Scientist: What surface does this binder cover?

Colleague: A stretch of strands and adjoining loops, rich in hydrophobic side chains, on a WGR domain-containing protein from a Rickettsiales endosymbiont of Trichoplax sp. H2. All the structures and outcomes here come from computation, not from experiment.

Scientist: The target sequence is MNIKNQLPAIESIKWKRYKFESENRYYVIILQQNLFHEWSIIKYYGGKFNKLGNMKIEICDSYEDAQNKIEKLQNKRKSRKYILKNTKKGKLGINFEKTNLFTGNMV

The starting design, a helical minibinder of 73 residues, is EELSDEIAEIIEKLMRIIKAQIKFGDPSPTEAQIILEFELKLFKKRYGGEISDEEFRALRKMAEKMVKRYEKR

Modelled complex:
């Protein structure tokens, strides 16, 4: 009943990606919204040289909660001698075009 | 494979979000699969009682196809 009408707005301009690197390791933090438009943090980290990485995903209570958690993650990386190498921001109007998977199957 | 119009609309909306996540995060193939599995598991936990196992299997199959198309670009 309520699946269709209860999702918060997608605010793609607020999506962020931070990439930290140390001498031999990397740590990527992504702030984005999940399938239910909830704010979530994706963390991907590991060694730089072909080592399989680890990934963790956390759902946050709000955008502010996510921002606070990201600040803590950034501070921890800096204290562990990581350097912020790259930041990516979401753009207004990230393309949400209809993924017509059904149309491809039905025609 | 039989989908109600309501479920098909919901699946379409969910697929748009997965597409946006992949375009923004630019994940490796392995990362994309992990993200997909997490999102599908979340969907099943919250809506599993409202959709059949067959409908969920269809959603999963479509989502996997979409991820593969992004890997091929």
């Amino acid at each position: 009943m309520n699946i269709k009408n209860q999702l918060p707005a997608i605010e793609s301009i607020k999506w962020k990606r931070y990439k930290f690197e140390s001498e031999n390791r990397y740590y990527v933090i992504i702030l984005q919204q999940n399938l239910f438009h909830e704010w979530s943090i994706i963390k991907y980290y590991g060694g730089k040289f072909n080592k399989l990485g680890n990934m963790k995903i956390e759902i946050c209570d709000s955008y502010e909660d996510a921002q606070n958690k990201i600040e803590k993650l950034q501070n921890k990386r800096k204290s562990r001698k990581y350097i912020l190498k790259n930041t990516k921001k979401g753009k207004l109007g990230i393309n949400f075009e209809k993924t017509n998977l059904f149309t491809g199957n039905m025609v | 494979e039989e989908l109600s119009d309501e479920i098909a609309e919901i699946i379409e909306k969910l697929m748009r979000i997965i597409k946006a996540q992949i375009k923004f995060g630019d994940p490796s193939p392995t990362e994309a699969q992990i993200i997909l599995e997490f999102e599908l598991k979340l969907f099943k936990k919250r809506y599993g009682g409202e959709i059949s196992d067959e409908e969920f299997r269809a959603l999963r199959k479509m989502a996997e196809k979409m991820v593969k198309r992004y890997e091929k670009r």

Each round alters the best design so far, the parent. Round one changes E to P at position 31 and L to F at 42, in the second helix. E31 rests on target Y44 and M55, and L42 on target F36 and I59. Is predicted binding improved?

Colleague: No, it is a large regression, with no reliable placement of the binder. Proline may disrupt the helix, or phenylalanine may crowd the interface, but their effects can't be separated.

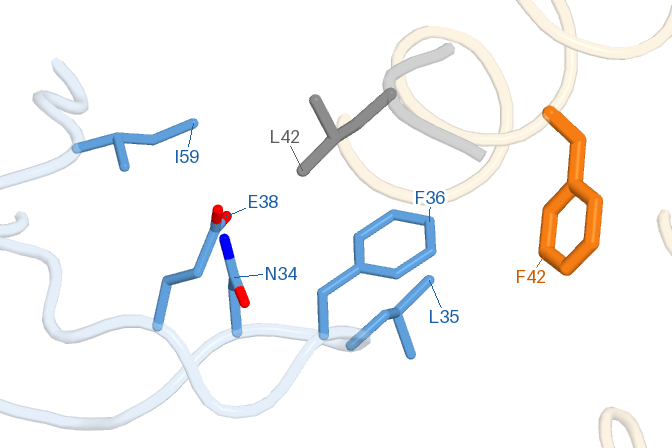
L42F, overlaid on the parent's pose near target F36 and I59, with the old side chain gray, the new one orange and target residues blue. Throughout, dashed lines are the polar contacts of just the one model drawn; the text counts only contacts that most of the models share.

Scientist: Round two changes I to R at position 34, a second-helix residue lying against target M55. Which direction does predicted binding move?

Colleague: Upward, making this the new parent. Arginine keeps the M55 contact and hydrogen-bonds to the backbone of target G53, while binder K23 gains a backbone hydrogen bond to target K88. Arginine's long stem probably replaces isoleucine's packing while its tip reaches a polar partner.

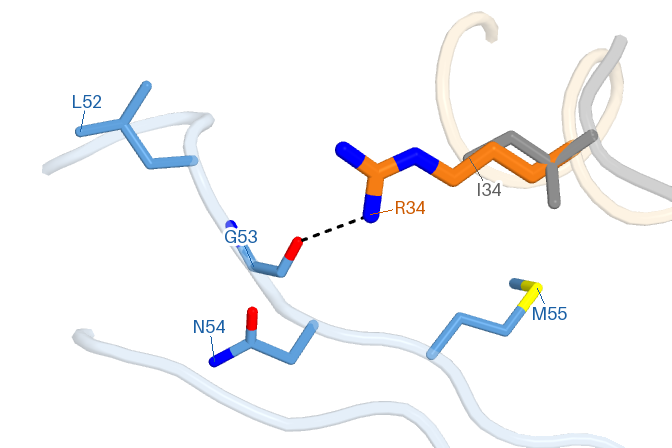
I34R beside target G53 and M55.

Scientist: Round three changes E to S at position 1, which has no lasting target contact, and E to Q at 31, against target Y44 and M55. Is that tolerated without loss of predicted affinity?

Colleague: Yes, and it even improves, so both changes carry forward. S1 stays free, Q31 keeps the same partners, and binder A20 picks up target N95. A neutral amide may suit those uncharged neighbors better, but neither change can be credited alone.

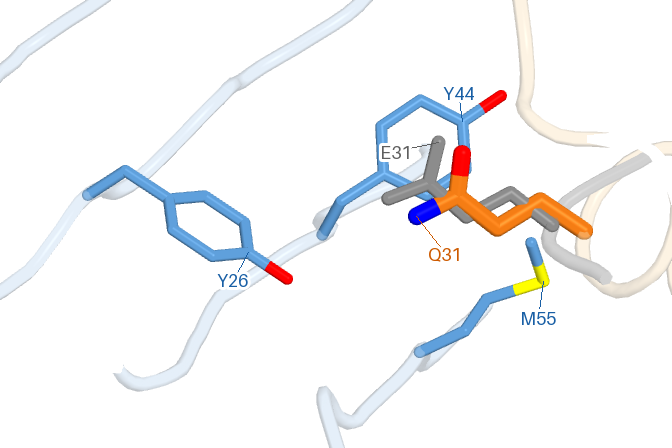
E31Q near target Y26, Y44 and M55.

Scientist: Round four changes G to L at position 25, where the first helix ends and grazes target R17 and I30. I claim it binds better than the parent. Agree?

Colleague: Disagree; it is predicted to bind far worse. Leucine does pack against target I30, but its branched hydrophobic bulk may fit poorly where the helix turns.

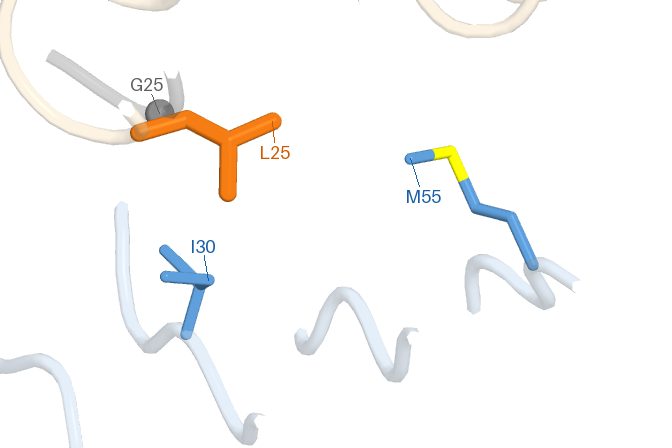
G25L near target I30 and M55.

Scientist: Round five changes E to F at position 39. This second-helix glutamate touches target N34 and L35 and hydrogen-bonds to the L35 backbone. How well does the binder do afterward?

Colleague: Probably less well than before. Phenylalanine keeps only the L35 packing. Despite some gains along the first helix, binder A20, I35 and F38 lose target W15, I42 and I59 respectively, suggesting that the ring unsettles the surrounding fit.

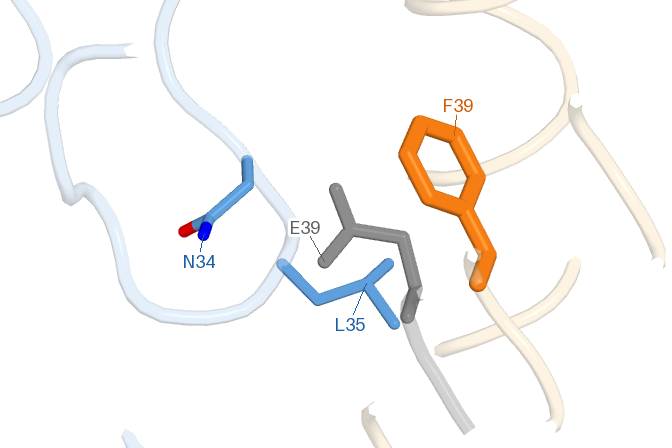
E39F beside target N34 and L35.

Scientist: Round six changes E to D at position 6, a first-helix residue forming a salt bridge with target K4. Is that an improvement?

Colleague: No; predicted binding is neither better nor worse. The shorter acid loses the bridge, which apparently contributes little.

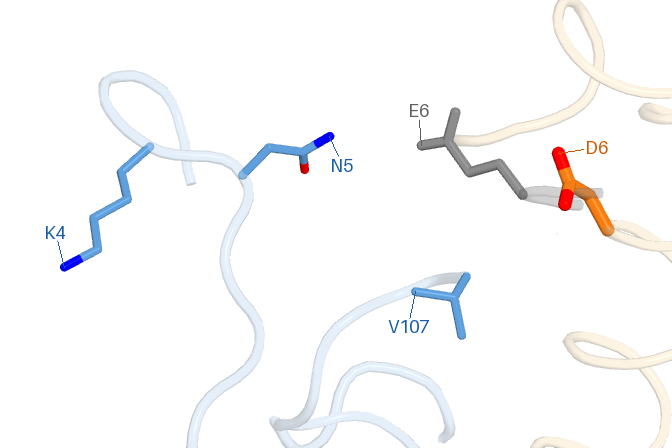
E6D near target K4, N5 and V107.

Scientist: Round seven changes E to D at position 39, the glutamate against target N34 and L35. Which way does binding go?

Colleague: Nowhere; the prediction stays flat. Aspartate retains the L35 packing without the hydrogen bond, and binder Q21 loses target W15. That bond thus looks dispensable, and phenylalanine's trouble more likely lies in its bulk or hydrophobicity.

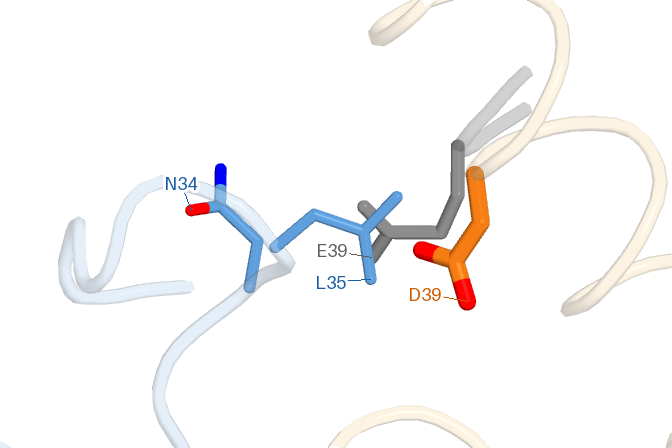
E39D beside target N34 and L35.

Scientist: Round eight changes E to K at position 12, in the first helix against target F102. Is the charge reversal tolerated?

Colleague: Yes, with predicted affinity essentially unchanged. Lysine finds no lasting partner and the binder shifts, bringing its I10 onto target F102 and its I17 onto target F96. Those contacts may compensate.

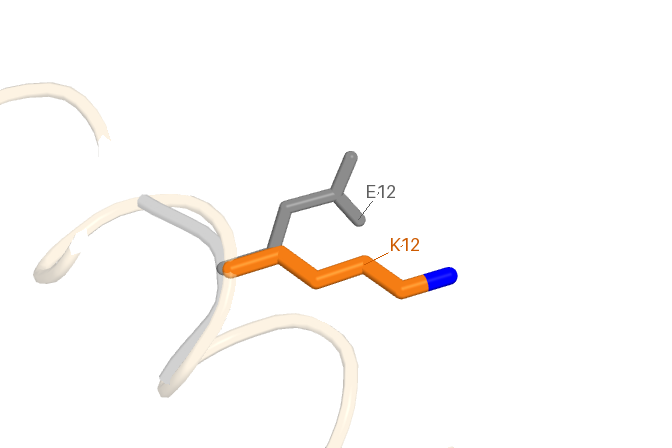
E12K, with the parent overlaid on the new pose and no target residue near enough to draw.

Scientist: Round nine changes Y to T at position 47, a second-helix residue now resting on target K4. Suppose I claim this binds better?

Colleague: I disagree; the prediction is about equal. Threonine holds no consistent contact, so the ring's packing near the target's N-terminus seems optional.

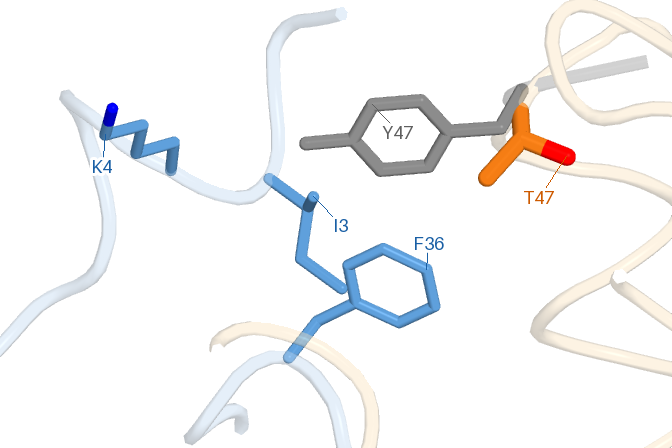
Y47T near target I3, K4 and F36.

Scientist: Round ten changes G to D at position 25, the glycine skimming target R17 and I30. How well does this one bind?

Colleague: Probably about as well as before. Aspartate packs on target I30 and hydrogen-bonds to target Q32, and binder E9 gains a salt bridge to target K4. So glycine isn't required, and a compact polar group seems to fit where leucine doesn't.

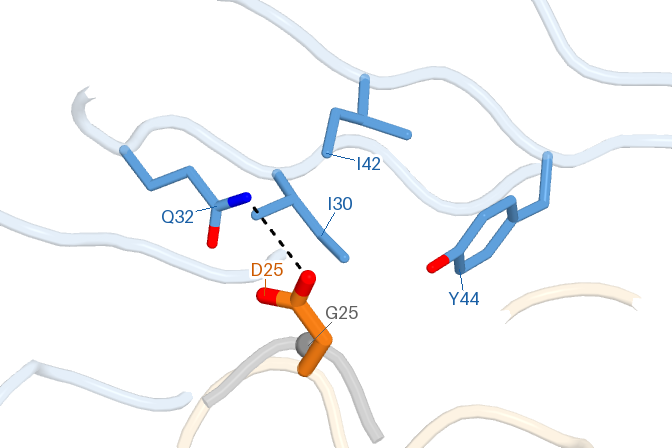
G25D among target I30, Q32, I42 and Y44.

Scientist: Round eleven changes R to L at position 16 and F to M at 38. In the first helix, R16 brushes target N95 and F96; in the second, F38 lies on target I57 and I59. Does that improve binding?

Colleague: No, it is a predicted regression. L16 packs on target F96, while M38 keeps I57 but loses I59. The broad ring may cover those strand residues better, though the arginine's removal could also be responsible.

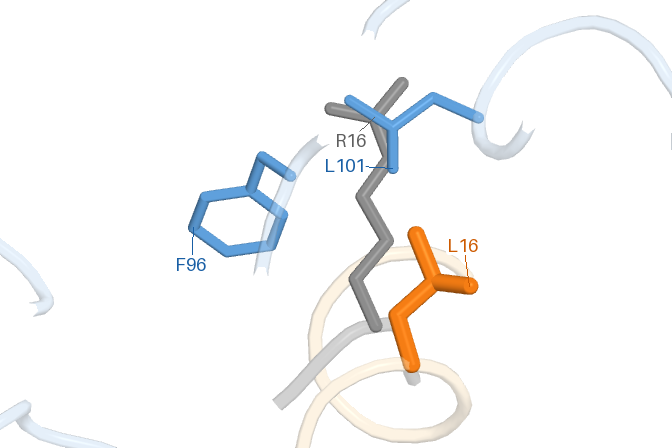
R16L near target F96 and L101.

Scientist: Round twelve changes L to F at position 14, in the first helix against target L35, and R to T at 73, the free C-terminus. Where does predicted binding move?

Colleague: It stays level. F14 still meets L35 and T73 remains free, while binder K13 and R16 reach target H37 and K98 respectively. Either hydrophobic side chain seems able to cover L35.

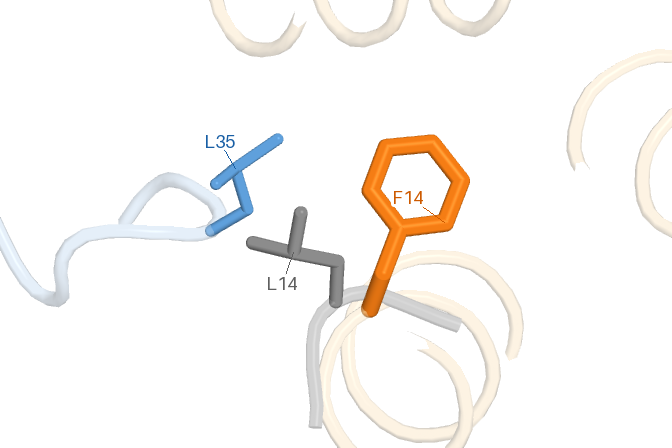
L14F beside target L35.

Scientist: Round thirteen changes E to D at position 12, the glutamate on target F102. Is affinity preserved?

Colleague: Yes, it is predicted to stay about the same. Aspartate loses the contact, and binder G25 gains a backbone hydrogen bond to target Y44. As with lysine, position 12 appears to matter little.

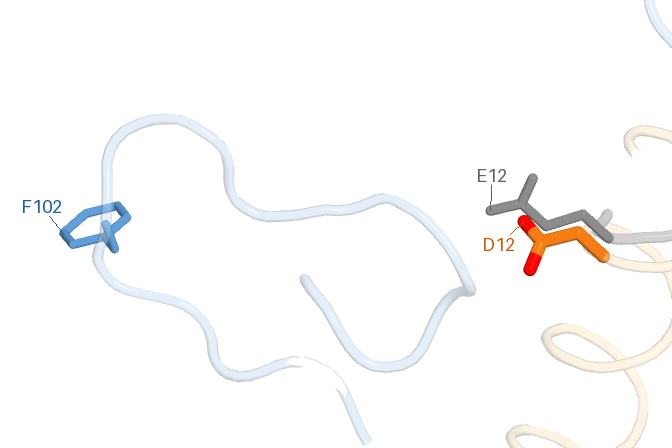
E12D near target F102.

Scientist: Round fourteen changes I to M at position 17, a first-helix residue currently touching target L35. My claim is that it beats the parent. Agree?

Colleague: Agree, it is predicted to bind better and becomes the parent. Methionine keeps L35 and reaches target I10, W15 and Q33. Its flexible, unbranched chain probably fills this largely hydrophobic pocket more fully. The gain comes despite binder R16 approaching the like-charged target K98.

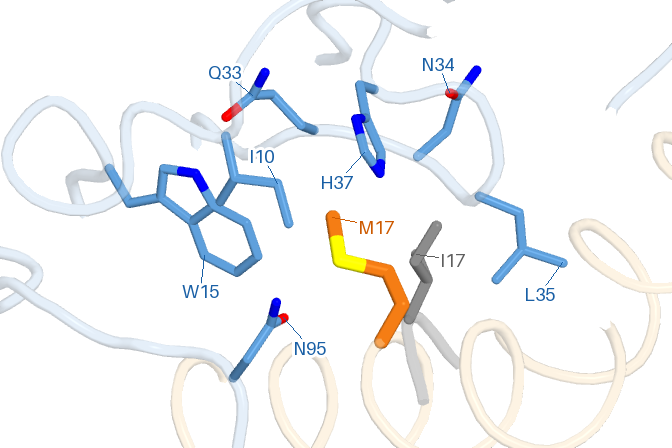
I17M among target I10, W15, Q33 and L35.

Scientist: Round fifteen changes G to L at position 25 in this parent, where the glycine's backbone hydrogen-bonds to target R17. How does it fare?

Colleague: Probably far less well than the parent. Leucine keeps that bond and packs on target I30 and Q32, but binder E12 and I35 lose target L101 and Y44. Again, its bulk may disturb the wider fit.

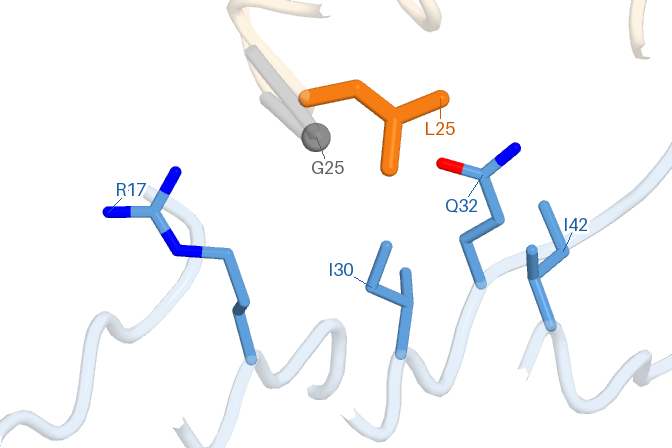
G25L among target R17, I30, Q32 and I42.

Scientist: Round sixteen changes F to G at position 24, late in the first helix. The phenylalanine nestles among target W15, K16, R17, I30 and K88 through G90, with a backbone hydrogen bond to K88. Is this an improvement?

Colleague: No, a large predicted regression. Glycine only grazes R17, and the binder shifts, its E12 and M15 leaving target L101. The ring very likely anchors this end of the helix.

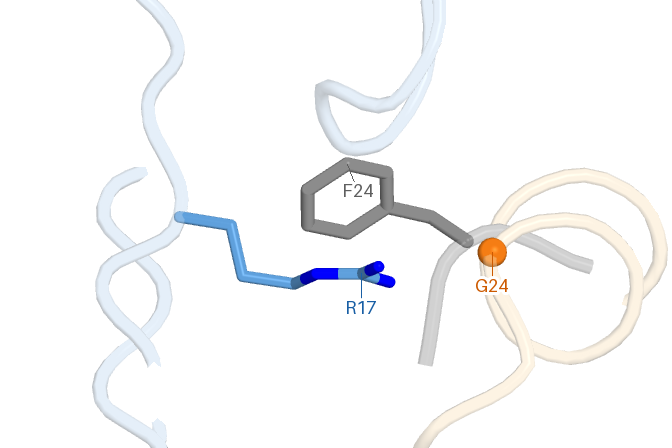
F24G near target R17, with the parent overlaid on the new pose.

Scientist: Round seventeen changes Y to L at position 47, now against target N2 and I3. Which direction this time?

Colleague: Neither; predicted binding holds steady. Leucine settles on target M1 and F36 instead. Together with threonine, it suggests a permissive position.

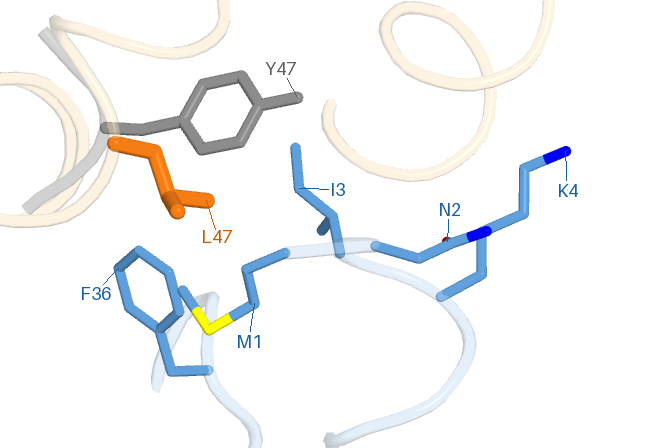
Y47L near target M1 through K4 and F36.

Scientist: Round eighteen changes A to V at position 20 and P to R at 27. A20, in the first helix, sits against target W15 and I94; P27, in the following loop, skims target Y44. Is the pair tolerated?

Colleague: No, much predicted affinity is lost. V20 adds target F96 and R27 hydrogen-bonds to target Q32, yet binder E12 and I35 lose target L101 and Y44. Valine might wedge the helix outward, or the loop might need proline's rigidity; either could explain it.

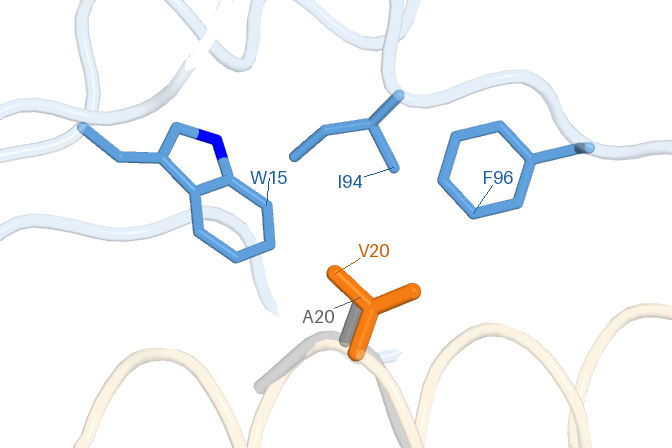
A20V beside target W15, I94 and F96.

Scientist: Round nineteen changes L to I at position 3, near the binder's N-terminus and without a stable target contact. I claim it binds better. Agree?

Colleague: Disagree; the prediction is about equal. Isoleucine also stays off the target, which likely explains the indifference.

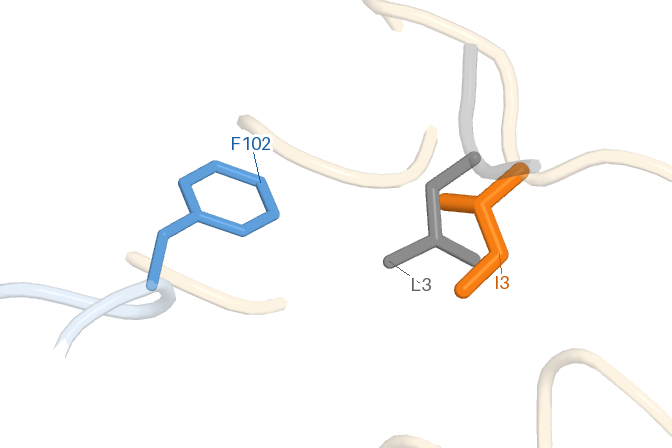
L3I with target F102 nearby.

Scientist: Which design is best overall?

Colleague: The parent from round fourteen, carrying S1, M17, Q31 and R34. It is predicted to bind far better than the start, with a confidently modelled interface.

Its sequence is SELSDEIAEIIEKLMRMIKAQIKFGDPSPTQAQRILEFELKLFKKRYGGEISDEEFRALRKMAEKMVKRYEKR

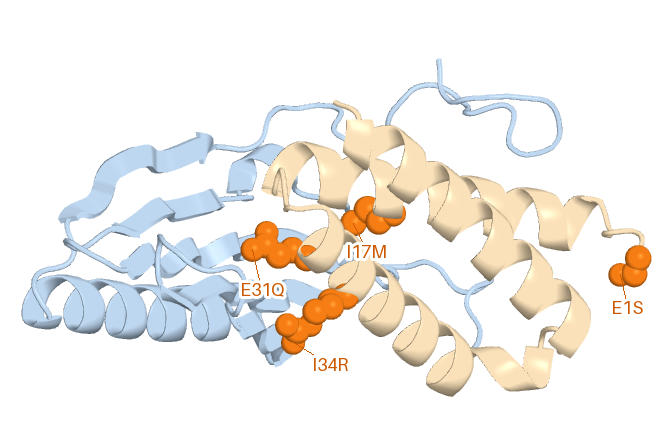
The final complex, with the target pale blue, the binder pale orange and the changed side chains as orange spheres.

Scientist: So what does this target want from a binder?

Colleague: On the binder's first helix, the predictions favor an aromatic anchor at 24 beside target W15 and R17, and a long, flexible hydrophobe at 17 reaching target I10, W15 and L35. On the second, they favor arginine at 34, which packs on target M55 and, in the final model, hydrogen-bonds to that residue's backbone. Binder I35, F38 and L42 supply hydrophobic cover for target I42, I57 and I59. Support for Q31, F38, L42, A20 and P27 is less certain, since they change only in pairs.

Binder positions 3, 6, 12 and 47 look forgiving. The predictions favor glycine or aspartate at 25 and an acid at 39, and argue against leucine at 25, phenylalanine at 39 or stripping the ring from 24. Extra contacts from a larger side chain seem to help only when the surrounding fit survives.